Researcher: The target is an HxlR family transcriptional regulator from Bacteroidota.

Target sequence: MIIEGEHKAYKIDENIYHCGTSVTMSFIGGKWKCVVLWYLRNGSLRFSELKRLSPYITEKMLSIQLKALQADGLIDRKSYGEKAPFRVQYTLTPFGESLIPVIEVITKWGTTLANKKGEIVDVQ

Starting minibinder: SEEELEEALEELKDVQEEALSYLILYLNSKEDEKILRKYMQKIYDYAIEMAKKDPKGAIEYLKDAIMDIKEQLENDPNYIDDIRKFLESQ

Structure prediction before any mutation:
């Protein structure tokens, strides 16, 4: 049900949201959360692997994004392997996976714009 | 080449020593410091063996492992206990 213009709001826990878009943005707002979730779409990654995929995000900012995504239940931290180095990886939860179709649309729109107005260059 | 290996071994040593100097600041006890040092020694020994065939890859491996450890120490209060359990299972 869409509630805009009806003097109603969504309440989730202690938070009030005026529309579905605002609910969504509470989870994926900002520059990096969608990018991190997108990188995790094909499997789990270590922190260093995420950092290497995202050369322009700082280690501190990446850590902040991962902590927020984990707190919101979109990713989990999992340990596997019995040899050093002991691998700790981030993976999408089922809730996080449910956002991938949304992020795919965001990515397609952005890629289309970049192809029209920009160019592909080599970086690091 | 022997020069590439020697340079990599020196860099591995420097990277390890620098990392230990700041990683121990995340820990609350001398026992936890011993645990981390033992764990990082295992990683270092593996990097030394890797350097014999791939000097640049060994450096990247050690730096990646250190980056992962730092992030976990900052964000997971149980991480040092997980390391201890891993070492005890050897």
């Amino acid at each position: 049900m869409i509630i805009e213009g009806e003097h109603k709001a969504y309440k989730i826990d202690e938070n009030i949201y005026h529309c579905g878009t605002s609910v969504t943005m509470s989870f994926i707002g900002g520059k990096w959360k969608c990018v991190v979730l997108w990188y995790l779409r094909n499997g789990s990654l270590r922190f260093s692997e995420l950092k290497r995929l995202s050369p322009y995000i700082t280690e501190k900012m990446l850590s902040i994004q991962l902590k927020a995504l984990q707190a919101d239940g979109l990713i989990d931290r999992k340990s596997y392997g019995e040899k050093a180095p002991f691998r700790v990886q981030y993976t999408l939860t089922p809730f996080g996976e449910s956002l991938i179709p949304v992020i795919e649309v965001i990515t397609k729109w952005g890629t289309t714009l970049a192809n029209k107005k920009g160019e592909i260059v080599d970086v690091q | 080449s022997e020069e590439e290996l020697e340079e990599a071994l020196e860099e591995l040593k420097d990277v390890q020593e620098e990392a230990l100097s700041y990683l121990i600041l995340y820990l609350n006890s001398k026992e936890d410091e011993k645990i981390l040092r033992k764990y990082m020694q295992k990683i270092y020994d593996y990097a030394i063996e890797m350097a014999k065939k791939d000097p640049k890859g060994a450096i990247e491996y050690l730096k990646d492992a250190i980056m992962d450890i730092k992030e976990q120490l900052e964000n997971d209060p149980n991480y040092i206990d997980d390391i201890r359990k891993f070492l005890e299972s050897q």

Modeller: All structures and binding outcomes here are computed predictions, not measurements.

Researcher: If D64→N/F86→I goes into the binder, is the complex more or less stable?

Modeller: Less stable, by prediction, so the starting design remains the incumbent. Binder D64 forms a salt bridge with target R52 and rests against S48, while binder F86 lies along the target loop at E82, K83, A84 and F86. The variant has no reliable placement. Losing the charge or the aromatic ring could be responsible.

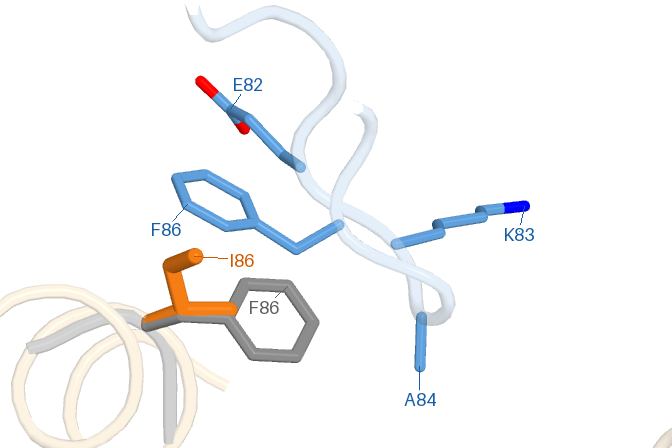
Binder F86→I, overlaid on the earlier pose, with the old side chain gray, the new one orange and target E82, K83, A84 and F86 blue. In every panel, a dashed line is a polar contact in that particular model; the text follows the consensus of the predictions, so the two can differ.

Researcher: Is the target bound less tightly after E33→K/M67→L?

Modeller: No, more tightly in the model, and both mutations are kept. Binder position 33 makes no lasting target contact either way. L67, on helix 3, meets target F47, S48, K51 and E59 as methionine does, and binder E71 moves its hydrogen bond from target Y90 to S63. The less flexible leucine may suit this patch, but neither mutation can be credited alone.

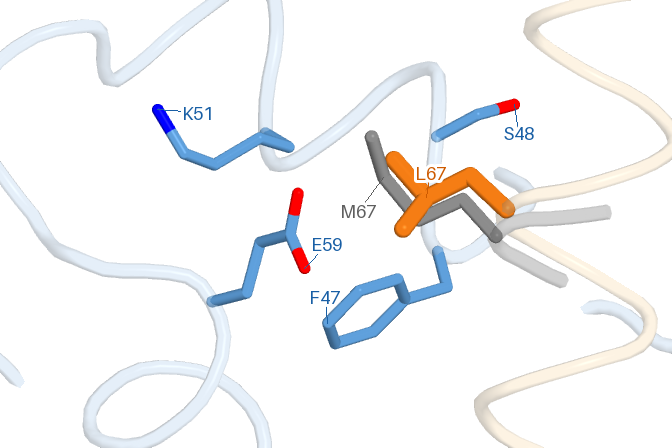
Binder M67→L beside target F47, S48, K51 and E59.

Researcher: Is E60→Q bad news for binding?

Modeller: No, the prediction is neutral, and the incumbent stays. Binder E60, on helix 3, forms a salt bridge with target R52, which glutamine only grazes. That bridge appears to contribute little.

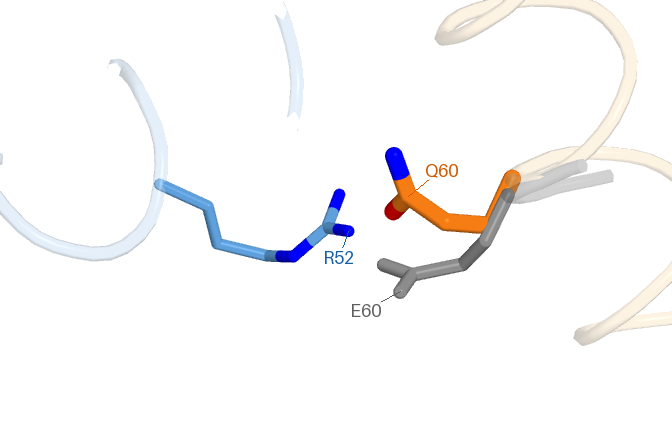
Binder E60→Q beside target R52.

Researcher: Is binding increased, decreased or unchanged by D82→S?

Modeller: Decreased, as modelled, so D82 stays. Both side chains reach target F86 from helix 4. Elsewhere, binder Q72 loses its hydrogen bond to target Y90, and binder E71 leaves target S63 for Y90. The cost may be indirect, since the local contact doesn't explain it.

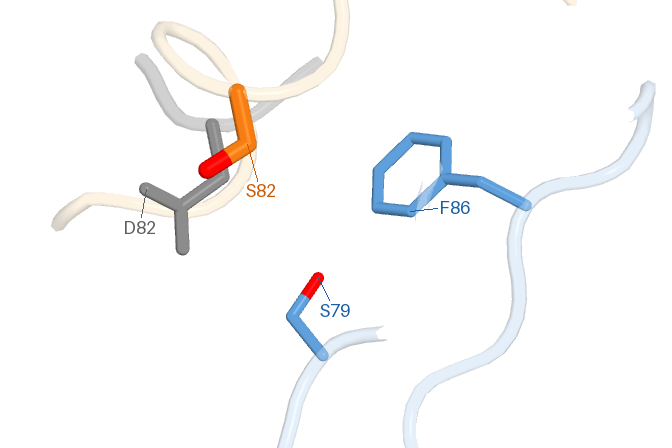
Binder D82→S with target S79 and F86.

Researcher: Would L67→R make the complex more or less stable?

Modeller: Far less stable, by prediction, so leucine stays. Binder L67 nestles among target F47, S48, K51 and E59, whereas the arginine variant cannot be placed with confidence. A long cation probably fits poorly beside target F47 and K51, even with E59 nearby.

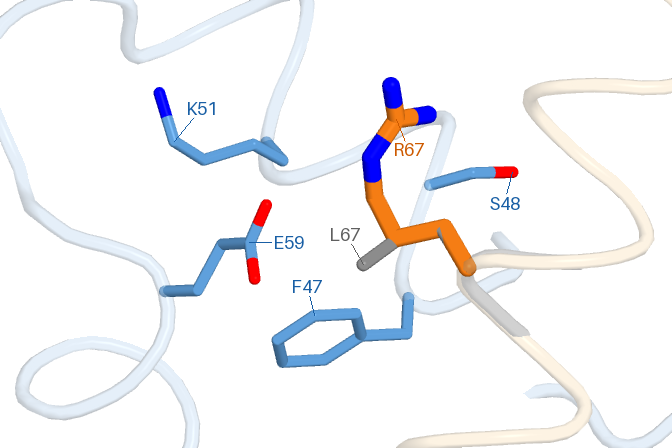
Binder L67→R, overlaid on the earlier pose, with target F47, S48, K51 and E59.

Researcher: Does Y39→L loosen the hold on the target?

Modeller: Yes, weaker binding is expected, and Y39 is retained. This helix 2 tyrosine lies against target F86 and hydrogen-bonds to its backbone. Leucine cannot make that bond and hardly reaches the residue, which plausibly explains the loss, though the polar contacts of binder E71 and Q72 also shift.

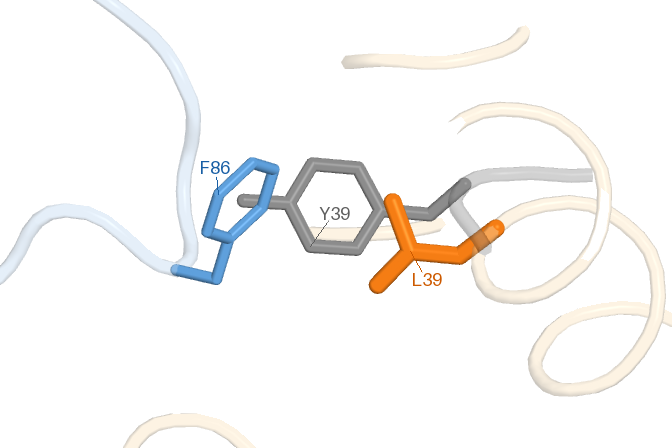
Binder Y39→L beside target F86.

Researcher: Does D64→Q spell trouble for binding?

Modeller: Yes, predicted binding suffers badly, and D64 stays. The aspartate touches target S48 and pairs with R52, while glutamine leaves no dependable pose. It is polar but longer and uncharged, suggesting that polarity alone is insufficient here.

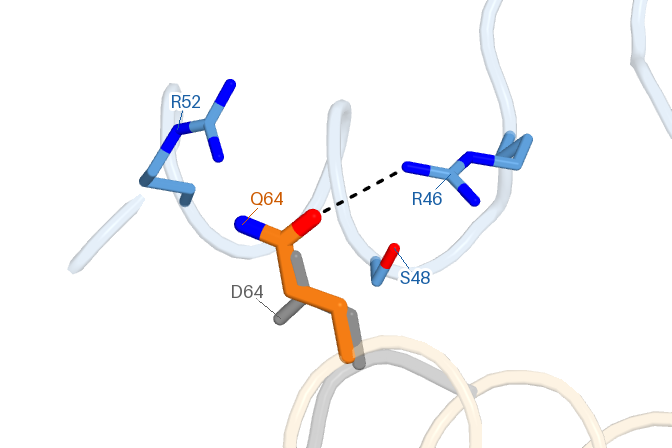
Binder D64→Q with target R46, S48 and R52.

Researcher: How would you classify the effect of D68→K on binding?

Modeller: Greatly decreased in the model, so the incumbent stands. Binder D68, on helix 3, forms a salt bridge with target R46 and hydrogen-bonds to both the backbone and side chain of S48. The variant's placement is uncertain. Lysine reverses the charge and cannot accept hydrogen bonds, which probably dismantles this network.

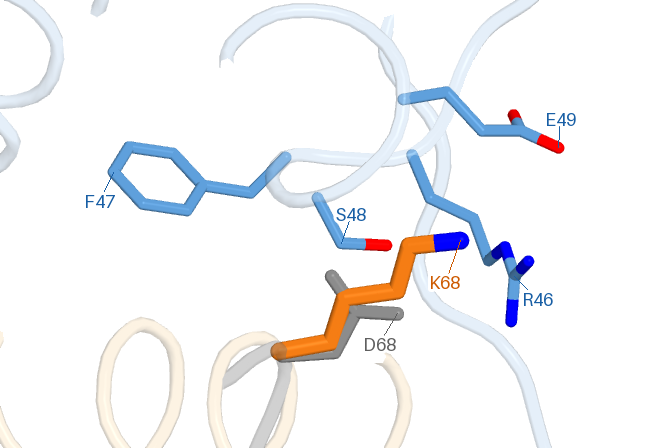
Binder D68→K, overlaid on the earlier pose, with target R46, F47, S48 and E49.

Researcher: With D64→L/Q90→E, is the complex more or less stable?

Modeller: Much less stable, as computed, and neither is kept. No trustworthy pose emerges. Leucine cannot replace the salt bridge to target R52, and binder Q90, at the chain's end, skims target E82, where glutamate might be repelled. The other losses involving binder D64 point toward that position, without isolating it here.

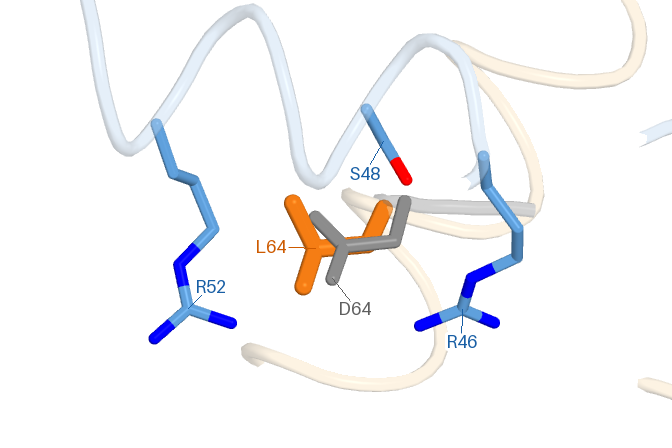
Binder D64→L with target R46, S48 and R52.

Researcher: Is the target held less tightly after Y79→L?

Modeller: No, more tightly by prediction, and this becomes the incumbent. The helix 4 tyrosine sits against target F86 and V88, while leucine only brushes F86. However, binder E71 trades target S63 for a salt bridge with R77 and a hydrogen bond to Y90, and binder Q72 switches its hydrogen bond from target R77 to the F86 backbone. The smaller side chain may let these neighbours settle better.

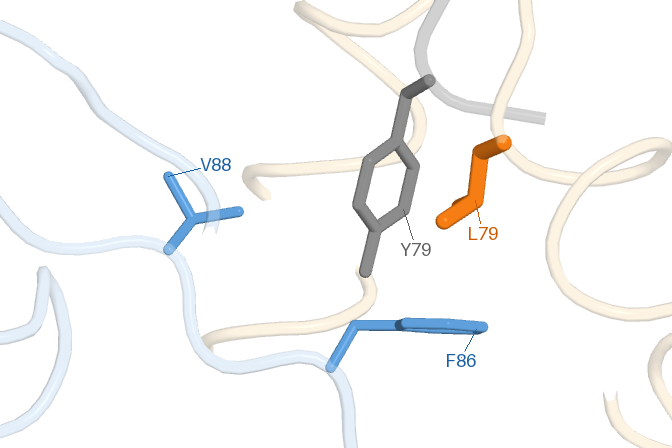
Binder Y79→L beside target F86 and V88.

Researcher: Is D82→S bad news on this incumbent?

Modeller: No, modelled binding is about the same, and D82 stays. Serine touches target P85 in place of F86, and binder Y39 loses its contact with P85. Given the earlier loss, this mutation's effect seems to depend on its surroundings, here binder position 79.

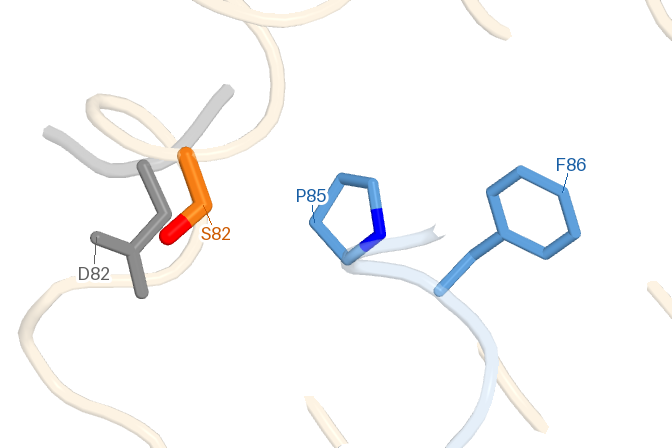
Binder D82→S beside target P85 and F86.

Researcher: Does D68→H leave binding increased, decreased or unchanged?

Modeller: Sharply decreased, by prediction, so aspartate remains. Its bonds to target R46 and S48 give way to a complex with no convincing arrangement. With both histidine and lysine faring badly, the site appears to need a compact, negatively charged side chain.

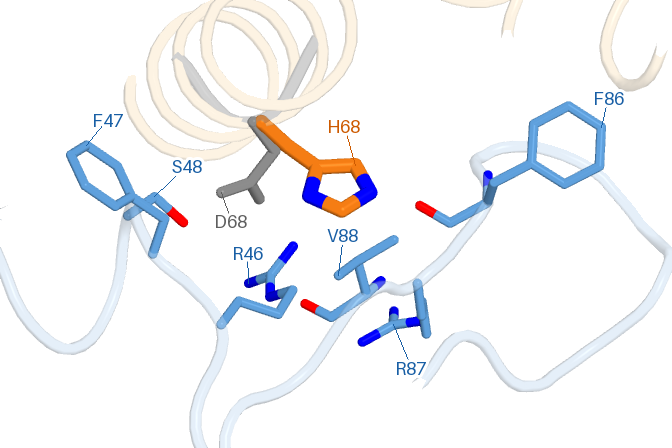
Binder D68→H, overlaid on the earlier pose, with target R46, F47, S48, F86, R87 and V88.

Researcher: If I69→T goes in, is the complex more or less stable?

Modeller: More stable in the model, and T69 is carried forward. Neither side chain at this helix 3 position consistently touches the target. Binder I43 gains contact with target A84, and binder F86 with target E82. A subtle shift of the helices is possible, but the contacts give no direct explanation.

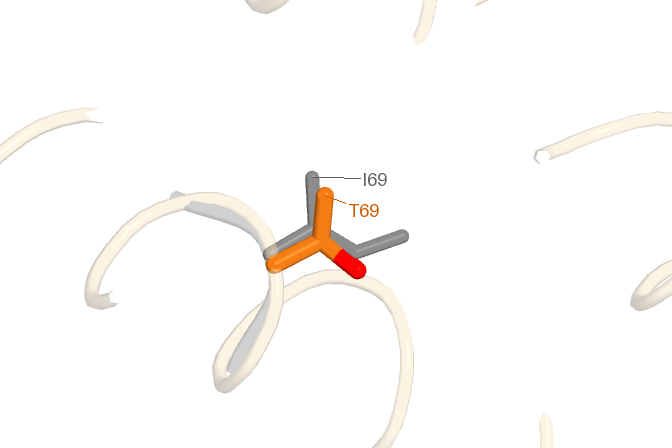
Binder I69→T, with no target residue near enough to draw.

Researcher: Does E60→Q now make binding less tight?

Modeller: No, tighter binding is predicted, and Q60 joins the incumbent. Glutamine gives up the salt bridge but still lies against target R52, and binder D82 gains contact with target F86. In the earlier, neutral variant it scarcely reaches R52, so the intervening mutations may position it better.

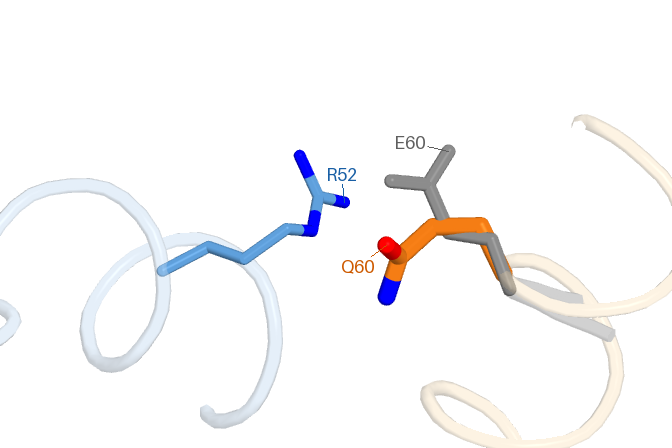
Binder E60→Q beside target R52.

Researcher: Is L67→K/E71→D bad news for binding?

Modeller: Yes, expected binding falls steeply, and both are dropped. Binder K67 forms a salt bridge with target E59 but loses leucine's contacts with F47, S48 and K51. Binder D71 keeps the links to target F47, R77 and Y90, while binder D64 loses its bridge to target R46. Lost packing at 67 is the likelier cause, consistent with the arginine variant, though the shorter acid may contribute.

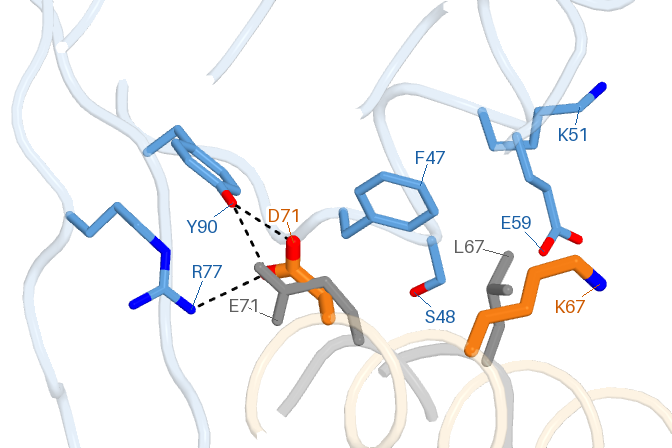
Binder L67→K/E71→D with target F47, S48, K51, E59, R77 and Y90.

Researcher: How do you classify binding after N75→H/D76→L?

Modeller: Greatly decreased, as computed, so the incumbent holds. Binder N75, on helix 3, only skims target K67 and R77, whereas histidine meets R77 and hydrogen-bonds to S63. In the adjoining binder loop, L76 touches target R77 but lacks aspartate's salt bridge. That lost charge pair may outweigh the new contacts, but the two effects are not separated.

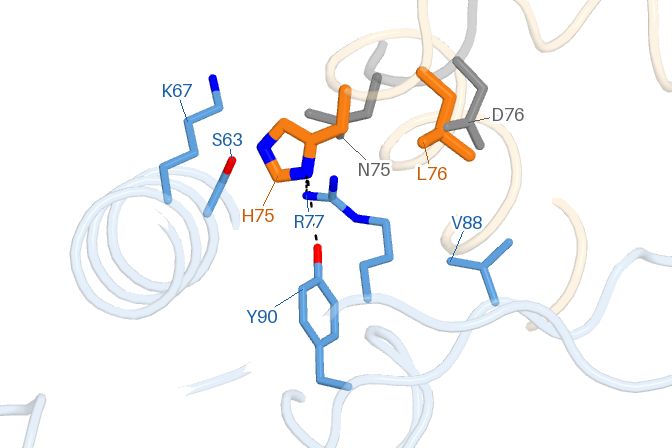
Binder N75→H/D76→L with target S63, K67, R77, V88 and Y90.

Researcher: Would Q60→W give a more or less stable complex?

Modeller: Less stable, by prediction, so Q60 stays. Both residues lie against target R52, so the contacts don't explain the difference. The bulky ring may simply be harder to accommodate.

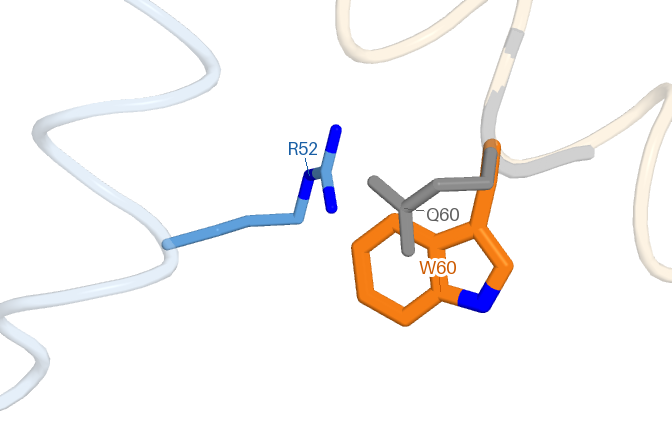
Binder Q60→W beside target R52.

Researcher: Is the target bound less tightly after Q60→K/D82→A?

Modeller: No, about equally tightly in the model, and neither is adopted. Binder K60 still touches target R52 despite their like charges, and binder A82 keeps the contact with target F86. Both positions seem tolerant of a charge change here, although opposing effects could cancel.

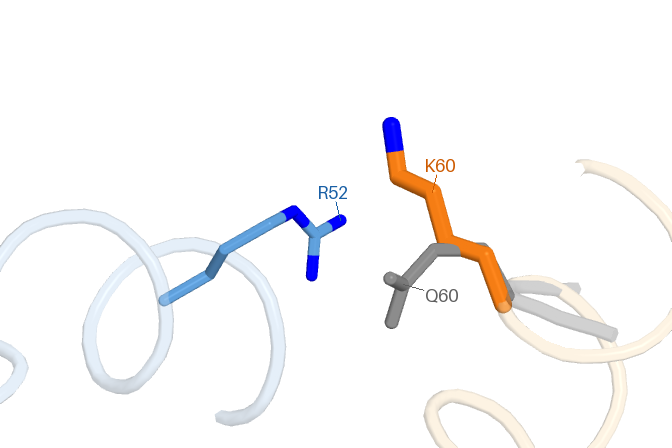
Binder Q60→K beside target R52.

Researcher: Does I43→E hurt binding?

Modeller: Yes, predicted binding drops, and I43 stays. This helix 2 isoleucine rests on target P85, whereas glutamate finds no lasting partner. Binder Y61 and A65 also lose P85, and binder Y39 loses its hydrogen bond to the target F86 backbone. A charge probably unsettles the nonpolar cradle around the proline.

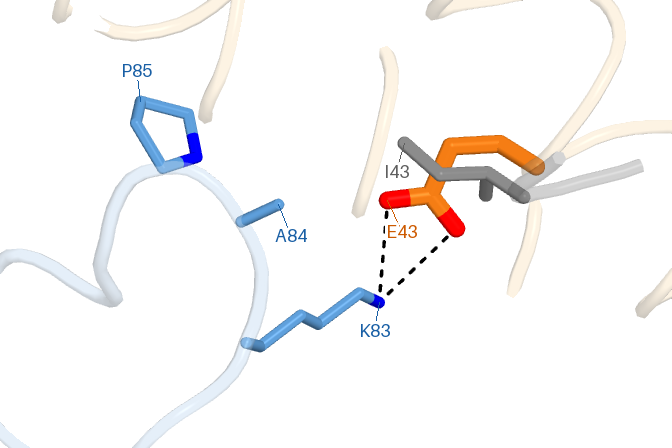
Binder I43→E with target K83, A84 and P85.

Researcher: Which design is best overall?

Modeller: The one carrying E33→K/E60→Q/M67→L/I69→T/Y79→L. It is predicted to bind far better than the start, with a confidently modelled interface.

Final sequence: SEEELEEALEELKDVQEEALSYLILYLNSKEDKKILRKYMQKIYDYAIEMAKKDPKGAIQYLKDAILDTKEQLENDPNLIDDIRKFLESQ

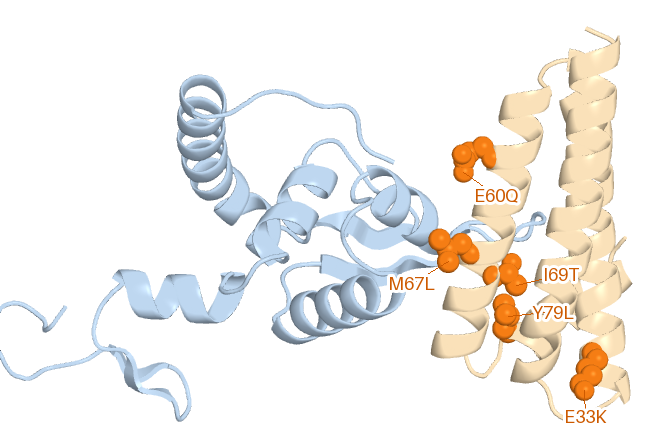
The whole final complex, with the target pale blue, the binder pale orange and side chains that differ from the start as orange spheres.

Researcher: What does this target want from a binder?

Modeller: The predictions favor short acids at binder 64 and 68, facing target R46, S48 and R52, with leucine at 67 against target F47. They also favor a nonpolar seat for target P85 and F86, including binder I43 and Y39, whose hydroxyl can bond to the loop's backbone. Binder E71 and D76 pair with target R77, though neither is mutated alone.

Leucine is preferred over tyrosine at binder 79 and threonine over isoleucine at 69, while the value of glutamine at 60 and aspartate at 82 depends on context. The predictions argue against replacing binder D64 or D68, placing a cation at 67 or an acid at 43, trading Y39 for leucine, or putting tryptophan at 60.